# Nanobody replacements against a Polaribacter PH domain-containing protein

The target is a PH domain-containing protein from Polaribacter, possibly a single domain of it.

Target sequence: MQVNIEQTENQIIQKRSLKEVNRWMLDLNEISQECNDIELENLERSNLSKEFSTIVENNRRIQNTLLEYRNVLNNPTECIDLECDLFFYKEHKKYRNLYIEHVDNFKSLKNKMS

Starting nanobody, numbered sequentially along the chain: QVQLQESGGGLVQPGGSLRLSCAASGRTLFIYVMGWFRQAPGKGREFVASIIWDDGSTDYTDSVKGRFTISRDNAKNTMYLQMNNLKPEDTATYYCARGVLVSAARYPRFYTHWGQGTQVTVSS

Every structure and effect described here comes from a computed model of the interface, and none is measured.

## The CDR1 and CDR3 loops

Is complex formation with the target predicted to be favoured or disfavoured by L29S/R109W?

Result: Strongly disfavoured relative to the reference, the best design so far, which at this point is the starting nanobody. In CDR1, L29 packs against target N64 and E68, while in CDR3, R109 hydrogen-bonds to the backbone of target E78. Serine offers less packing surface and tryptophan replaces a flexible charge with a rigid ring. The variant has no reliable pose, and either replacement could be responsible.

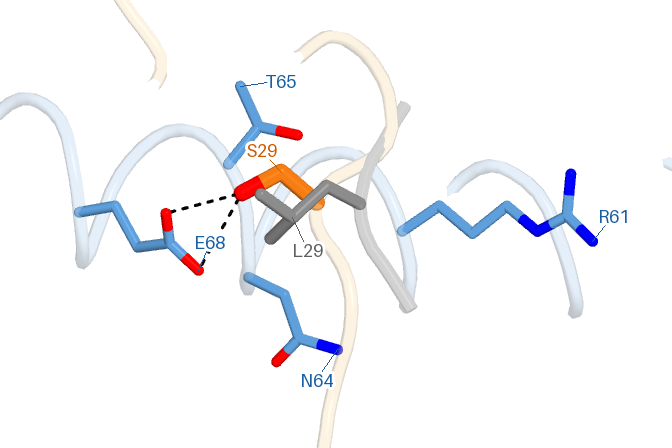
L29S near target R61, N64, T65 and E68, with the old side chain gray, the new one orange and target residues blue. In every panel, a dashed line is a polar contact in that particular model; the text follows the consensus of the predictions, so the two can differ.

After V102E, how well is this binder expected to bind?

Result: Probably far less well than before. V102 in CDR3 rests against target K94, and its backbone hydrogen-bonds to target E91. Glutamate might pair with the lysine, but it also brings a negative charge close to E91, which may be why no convincing complex emerges.

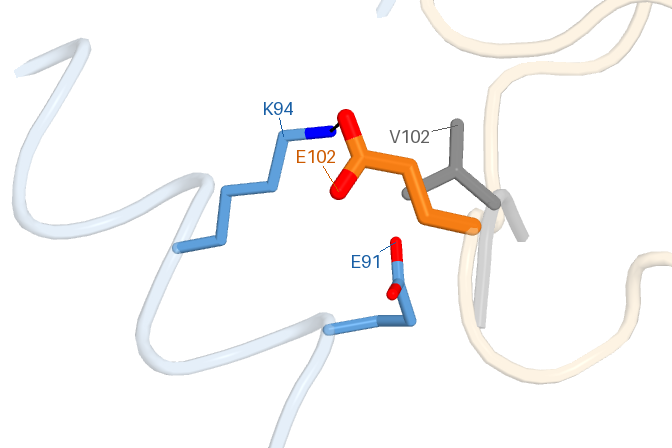
V102E with target E91 and K94.

How is the predicted thermodynamic favourability of binding affected by T28L/L29Y?

Result: It goes down sharply. T28 in CDR1 lies against target R61 and makes a backbone hydrogen bond to target N64, which L29 also touches. Both new side chains are larger and could crowd the helix, but without a dependable pose their effects cannot be separated.

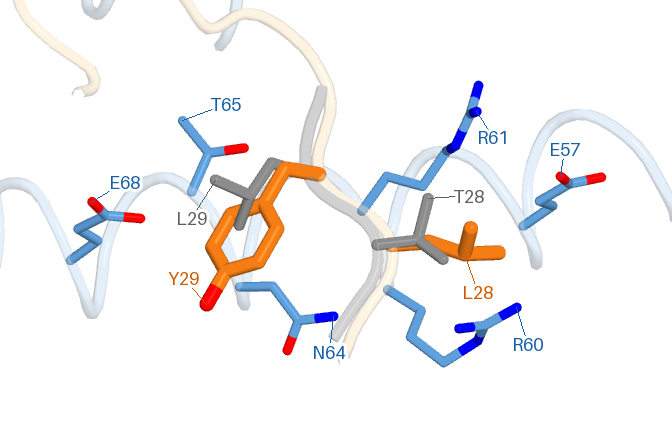
T28L/L29Y with target E57, R60, R61, N64, T65 and E68.

Which better describes the S103V variant in the predictions: a stronger binder than the reference, or a weaker one?

Result: A much weaker one. S103 in CDR3 hydrogen-bonds to target E91 through both backbone and side chain. Valine cannot make the side-chain bond and puts a nonpolar branch beside the carboxylate, a plausible reason why the model cannot place the binder with confidence.

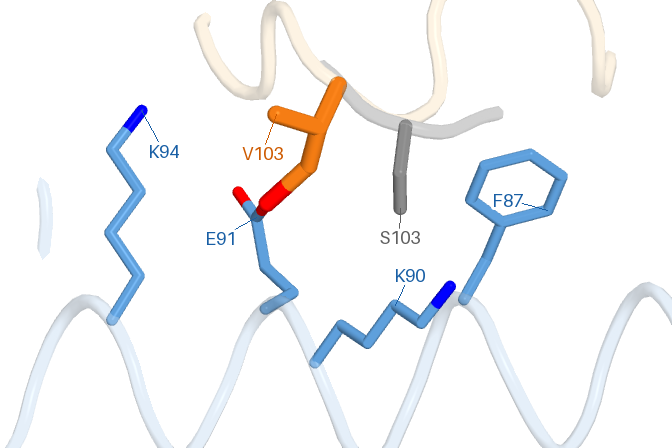
S103V with target F87, K90, E91 and K94.

Is predicted binding better after L29I, or not?

Result: Not. It is far worse, with no trustworthy pose. Isoleucine matches leucine in size and hydrophobicity but branches closer to the backbone. This suggests that the fit against target N64 and E68, or the conformation of CDR1 itself, depends on precise shape.

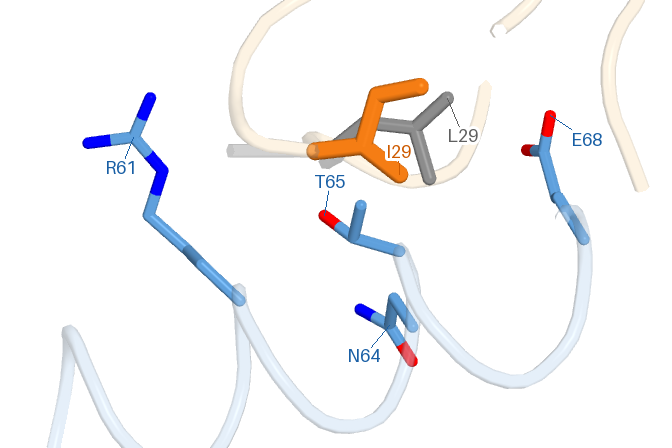
L29I with target R61, N64, T65 and E68.

Does F30Y/V102P favour or disfavour formation of the modelled complex?

Result: It disfavours it heavily, leaving the pose uncertain. F30 in CDR1 sits among target N58, R61, I62 and L98, with a backbone hydrogen bond to target T65. Tyrosine adds a hydroxyl to that partly nonpolar site. Proline at 102 removes a backbone NH and constrains CDR3 where it bonds to target E91. Either could be costly.

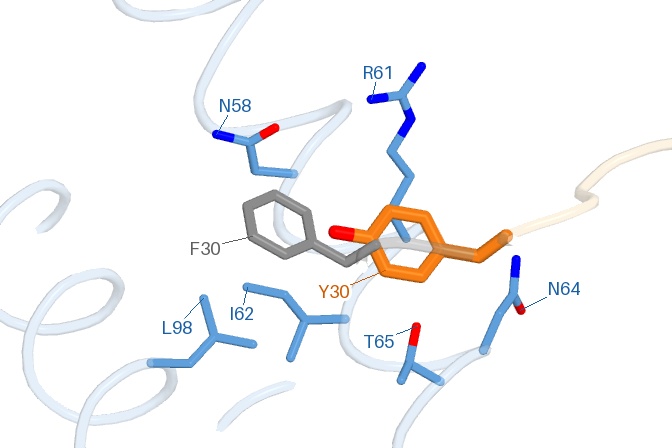
F30Y, with the variant laid onto the earlier design's pose, beside target N58, R61, I62, N64, T65 and L98.

## Around target E68 and E91

After L101I/S103N, how well is this binder predicted to bind?

Result: Probably much less well than before. L101 in CDR3 nestles among target Y69, V72, F88 and E91, a largely hydrophobic patch that isoleucine may fill differently. Asparagine at 103 can still donate a hydrogen bond, though with a different reach from serine toward target E91. No credible pose shows which change matters.

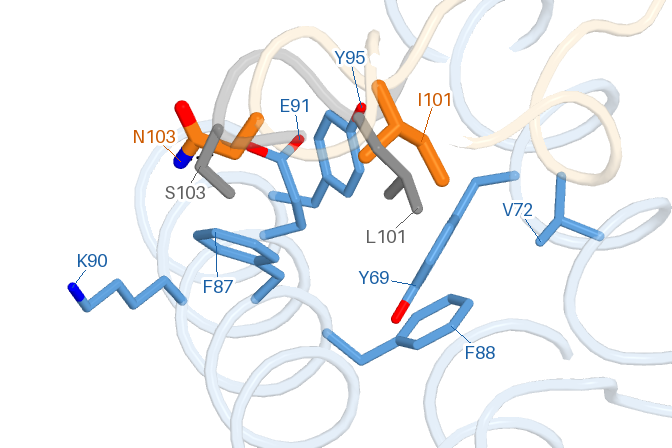
L101I/S103N with target Y69, V72, F87, F88, K90, E91 and Y95.

What does S103T/T112V do to the computed favourability of binding?

Result: It falls steeply, and the binder has no settled placement. Threonine at 103 retains a hydroxyl for target E91 but adds a methyl branch. Valine at 112, in CDR3, lacks the hydroxyl with which T112 bonds to target E68. Both alter a polar contact with a glutamate, and the loss cannot be assigned to just one.

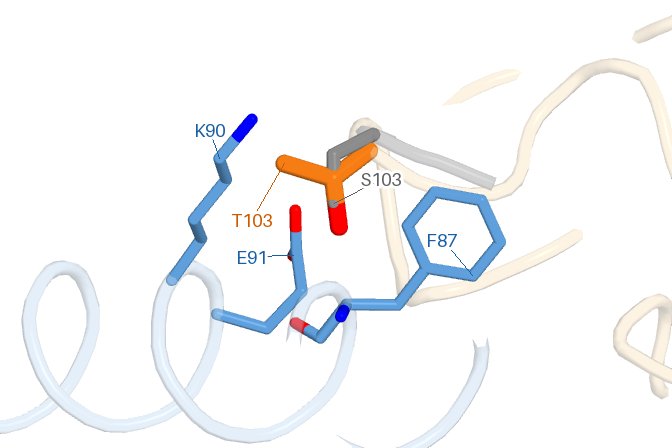
S103T, with the variant laid onto the earlier design's pose, beside target F87, K90 and E91.

Is the L29M variant expected to be a stronger binder than the reference, or a weaker one?

Result: A far weaker one. Methionine is hydrophobic and flexible, yet no reliable complex preserves the packing of L29 on target N64 and E68. As with isoleucine, nonpolar character alone appears insufficient.

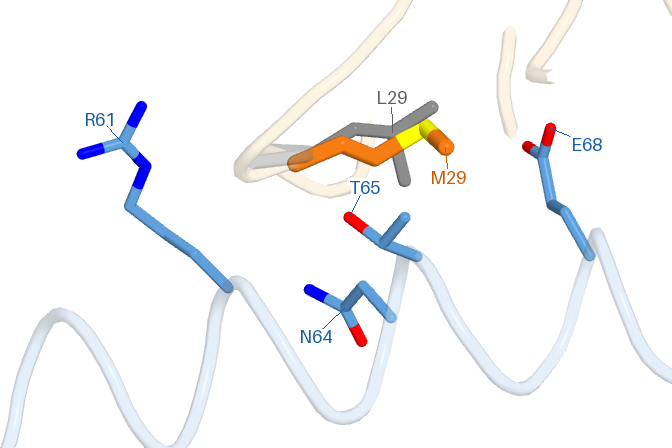
L29M with target R61, N64, T65 and E68.

Is modelled binding better after L29F, or not?

Result: Not. It is much worse, again without a clear pose. A flat aromatic ring may fit poorly where leucine meets target N64 and E68. Bulk cannot be the whole explanation at this position, since isoleucine fares badly too.

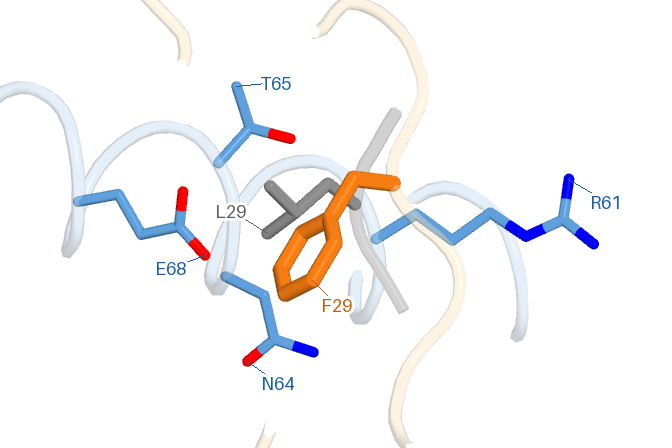
L29F with target R61, N64, T65 and E68.

Is complex formation predicted to be favoured or disfavoured by L101M/S103T?

Result: Greatly disfavoured. Methionine changes the shape presented to target Y69, V72 and F88, and threonine adds a branch beside target E91. The model finds no convincing arrangement. Both designs containing S103T fare badly, but each carries a second replacement, so threonine's own effect remains open.

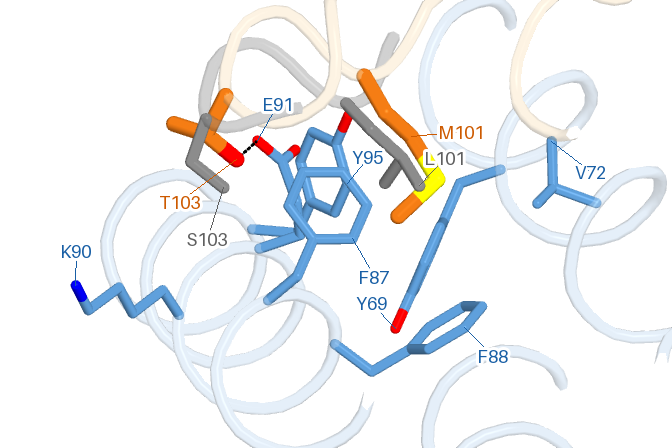
L101M/S103T with target Y69, V72, F87, F88, K90, E91 and Y95.

## CDR3 along target K90 to Y95, and CDR1 beside it

After V100T/V102A, how well should this binder bind, according to the model?

Result: Probably far less well than before. V100 in CDR3 packs against target E68 and Y69 and makes a backbone hydrogen bond to target Y95. Threonine makes that side chain more polar, while alanine at 102 shortens the one touching target K94. Reduced nonpolar packing is a possible cause, though there is no dependable pose to confirm it.

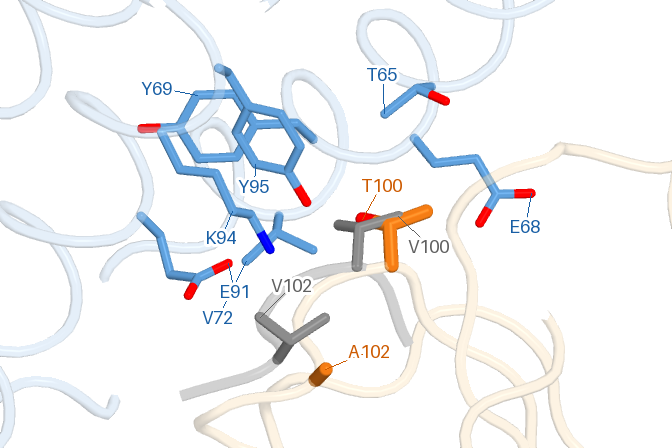
V100T/V102A with target T65, E68, Y69, V72, E91, K94 and Y95.

How is the predicted thermodynamic favourability of binding affected by S103H?

Result: It goes up. Histidine keeps both the backbone and side-chain hydrogen bonds to target E91 and adds packing against target K90 and E91. Elsewhere, binder V100 gains a backbone hydrogen bond to target K94, and binder F110 loses contact with target C84. The ring seems to suit this site by adding surface while remaining a hydrogen-bond partner. S103H is carried forward as the new reference.

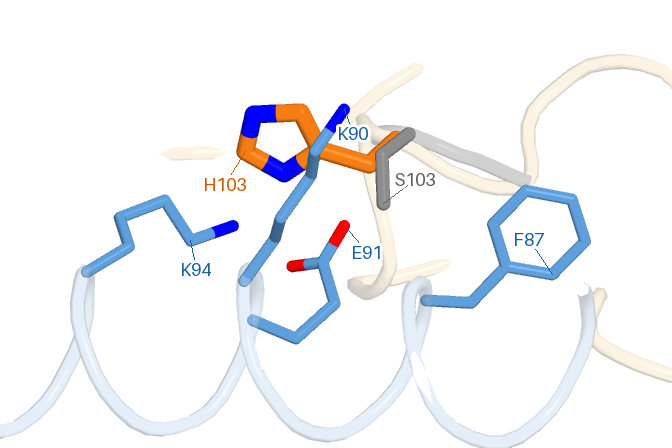
S103H with target F87, K90, E91 and K94.

Which better describes the F30I/V102T variant in the predictions: a stronger binder than the reference, or a weaker one?

Result: A stronger binder. I30 retains phenylalanine's contacts with target N58, R61, I62 and L98 and the backbone bond to T65. T102 keeps the backbone bond to target E91 and exchanges valine's packing on K94 for hydrogen bonds to both E91 and K94. A hydroxyl can donate to one and accept from the other.

Nearby, binder L29 picks up target T65 and binder I31 picks up target Y95, while the hydrogen bonds from binder V100 to target K94 and binder T112 to target E68 disappear. Neither replacement can take sole credit, and both join H103 in the reference.

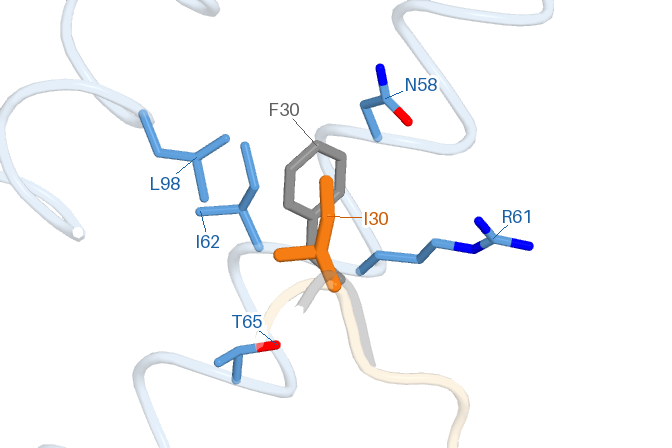
F30I with target N58, R61, I62, T65 and L98.

Is predicted binding better after T102S, or not?

Result: Not better; it is about the same. Serine makes the same backbone bond to target E91 and the same side-chain bonds to E91 and K94. Threonine's methyl group therefore seems dispensable, with the hydroxyl doing the useful work. The reference keeps T102.

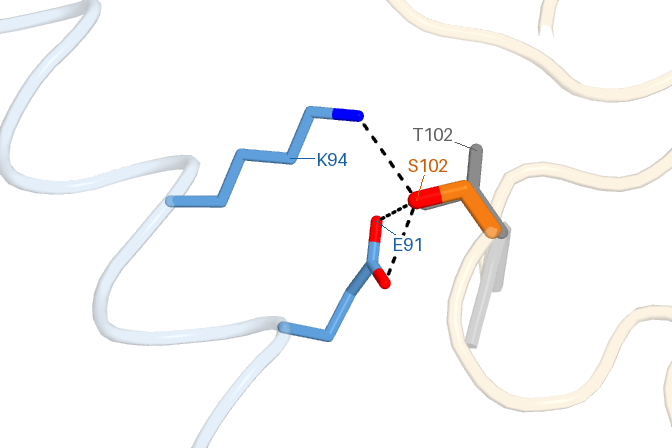
T102S with target E91 and K94.

## Contacts across CDR2, CDR3 and CDR1

Is formation of the modelled complex favoured or disfavoured by D54S/V100F?

Result: Strongly disfavoured. In the reference, D54 in CDR2 forms a salt bridge with target K94, whereas S54 has no consistent partner. The binder adopts a different pose, with F100 against target E83, C84 and F87, away from valine's site at E68, Y69 and Y95. The lost charge, the larger ring or both may drive the shift.

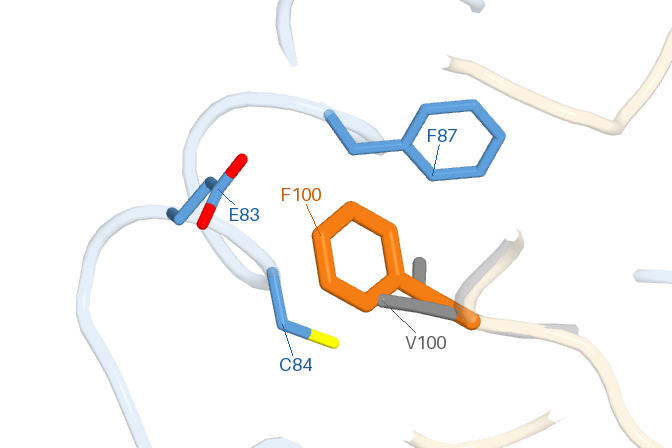
V100F, with the old binder laid onto the new pose, beside target E83, C84 and F87.

After R109I, how well is this binder expected to bind?

Result: Probably about as well as before. In the current reference, R109 only grazes target E78, which lies in a loop. Isoleucine packs against that residue without an evident benefit, suggesting that this contact contributes little. R109 stays.

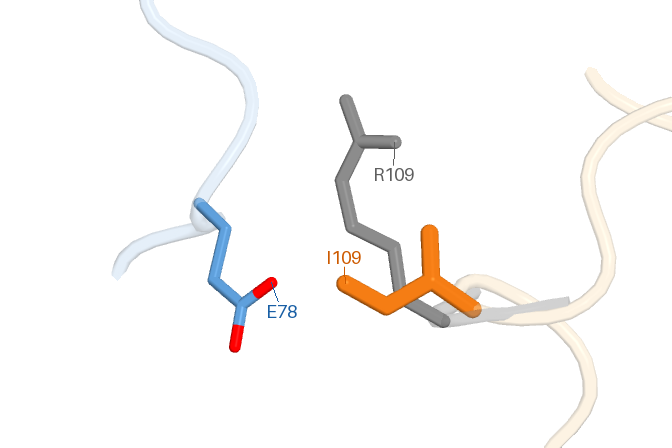
R109I with target E78.

How does L29R affect the computed favourability of binding?

Result: It goes down a long way. L29 now packs against target N64, T65 and E68. Arginine could in principle pair with E68, but no reliable pose emerges. Binder R98 already forms a salt bridge there, and the loss of leucine's shape would fit the other designs at position 29.

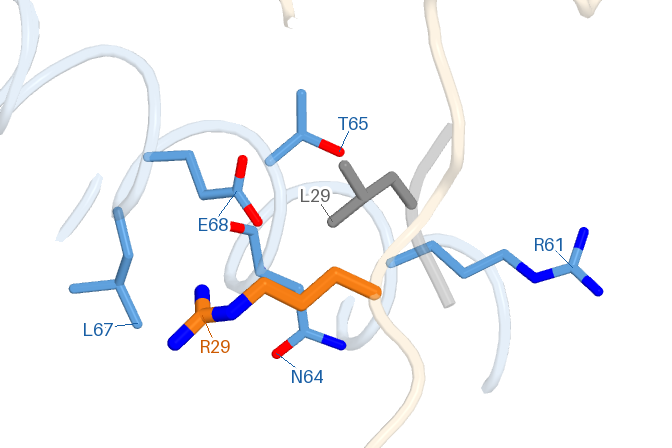
L29R, with the variant laid onto the earlier design's pose, beside target R61, N64, T65, L67 and E68.

Is the T102E/H103N variant predicted to be a stronger binder than the reference, or a weaker one?

Result: A much weaker one, whose placement is uncertain. Glutamate replaces the hydroxyl linking target E91 and K94, and asparagine removes the ring lying against target K90 and E91. The earlier V102E design makes glutamate a likely contributor, although asparagine may add to the loss.

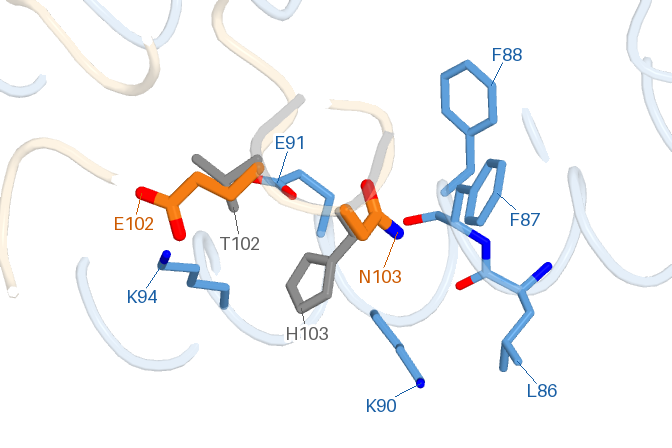
T102E/H103N, with the variant laid onto the earlier design's pose, beside target L86, F87, F88, K90, E91 and K94.

## The whole interface

The best design overall is F30I/V102T/S103H. It is predicted to bind far better than the starting nanobody, with moderate confidence in the modelled interface.

Final sequence: QVQLQESGGGLVQPGGSLRLSCAASGRTLIIYVMGWFRQAPGKGREFVASIIWDDGSTDYTDSVKGRFTISRDNAKNTMYLQMNNLKPEDTATYYCARGVLTHAARYPRFYTHWGQGTQVTVSS

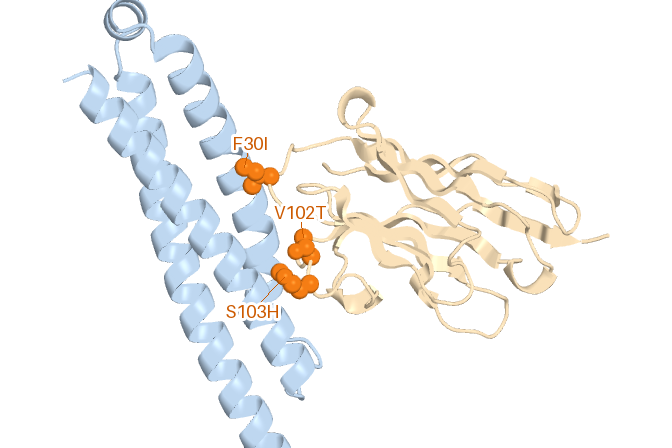
The whole final complex, with the target pale blue, the binder pale orange and the side chains that differ from the start as orange spheres.

The predictions favour a binder that meets the target's helices with CDR1 and CDR3. In CDR1, they favour leucine at 29 against target N64, T65 and E68, and a hydrophobic side chain at 30 against target I62 and L98, where isoleucine serves in the best design.

In CDR3, they favour a small hydroxyl side chain at 102, threonine or serine, between target E91 and K94. At 103 they favour histidine, which both bonds to E91 and packs on K90. The best design also retains V100 and L101 on the patch around target Y69, and A104, Y107 and F110 around target F87 and F88, along with salt bridges from binder D54 to target K94 and binder R98 to target E68. These are supported by modelled contacts, without any test by single replacement. Position 109 appears more forgiving, accepting arginine or isoleucine.

The predictions argue against replacing L29, even with a similar hydrophobic residue, and against glutamate at 102 or valine at 103. Replacements at 100 and 101 also call for caution, although they appear only in paired designs.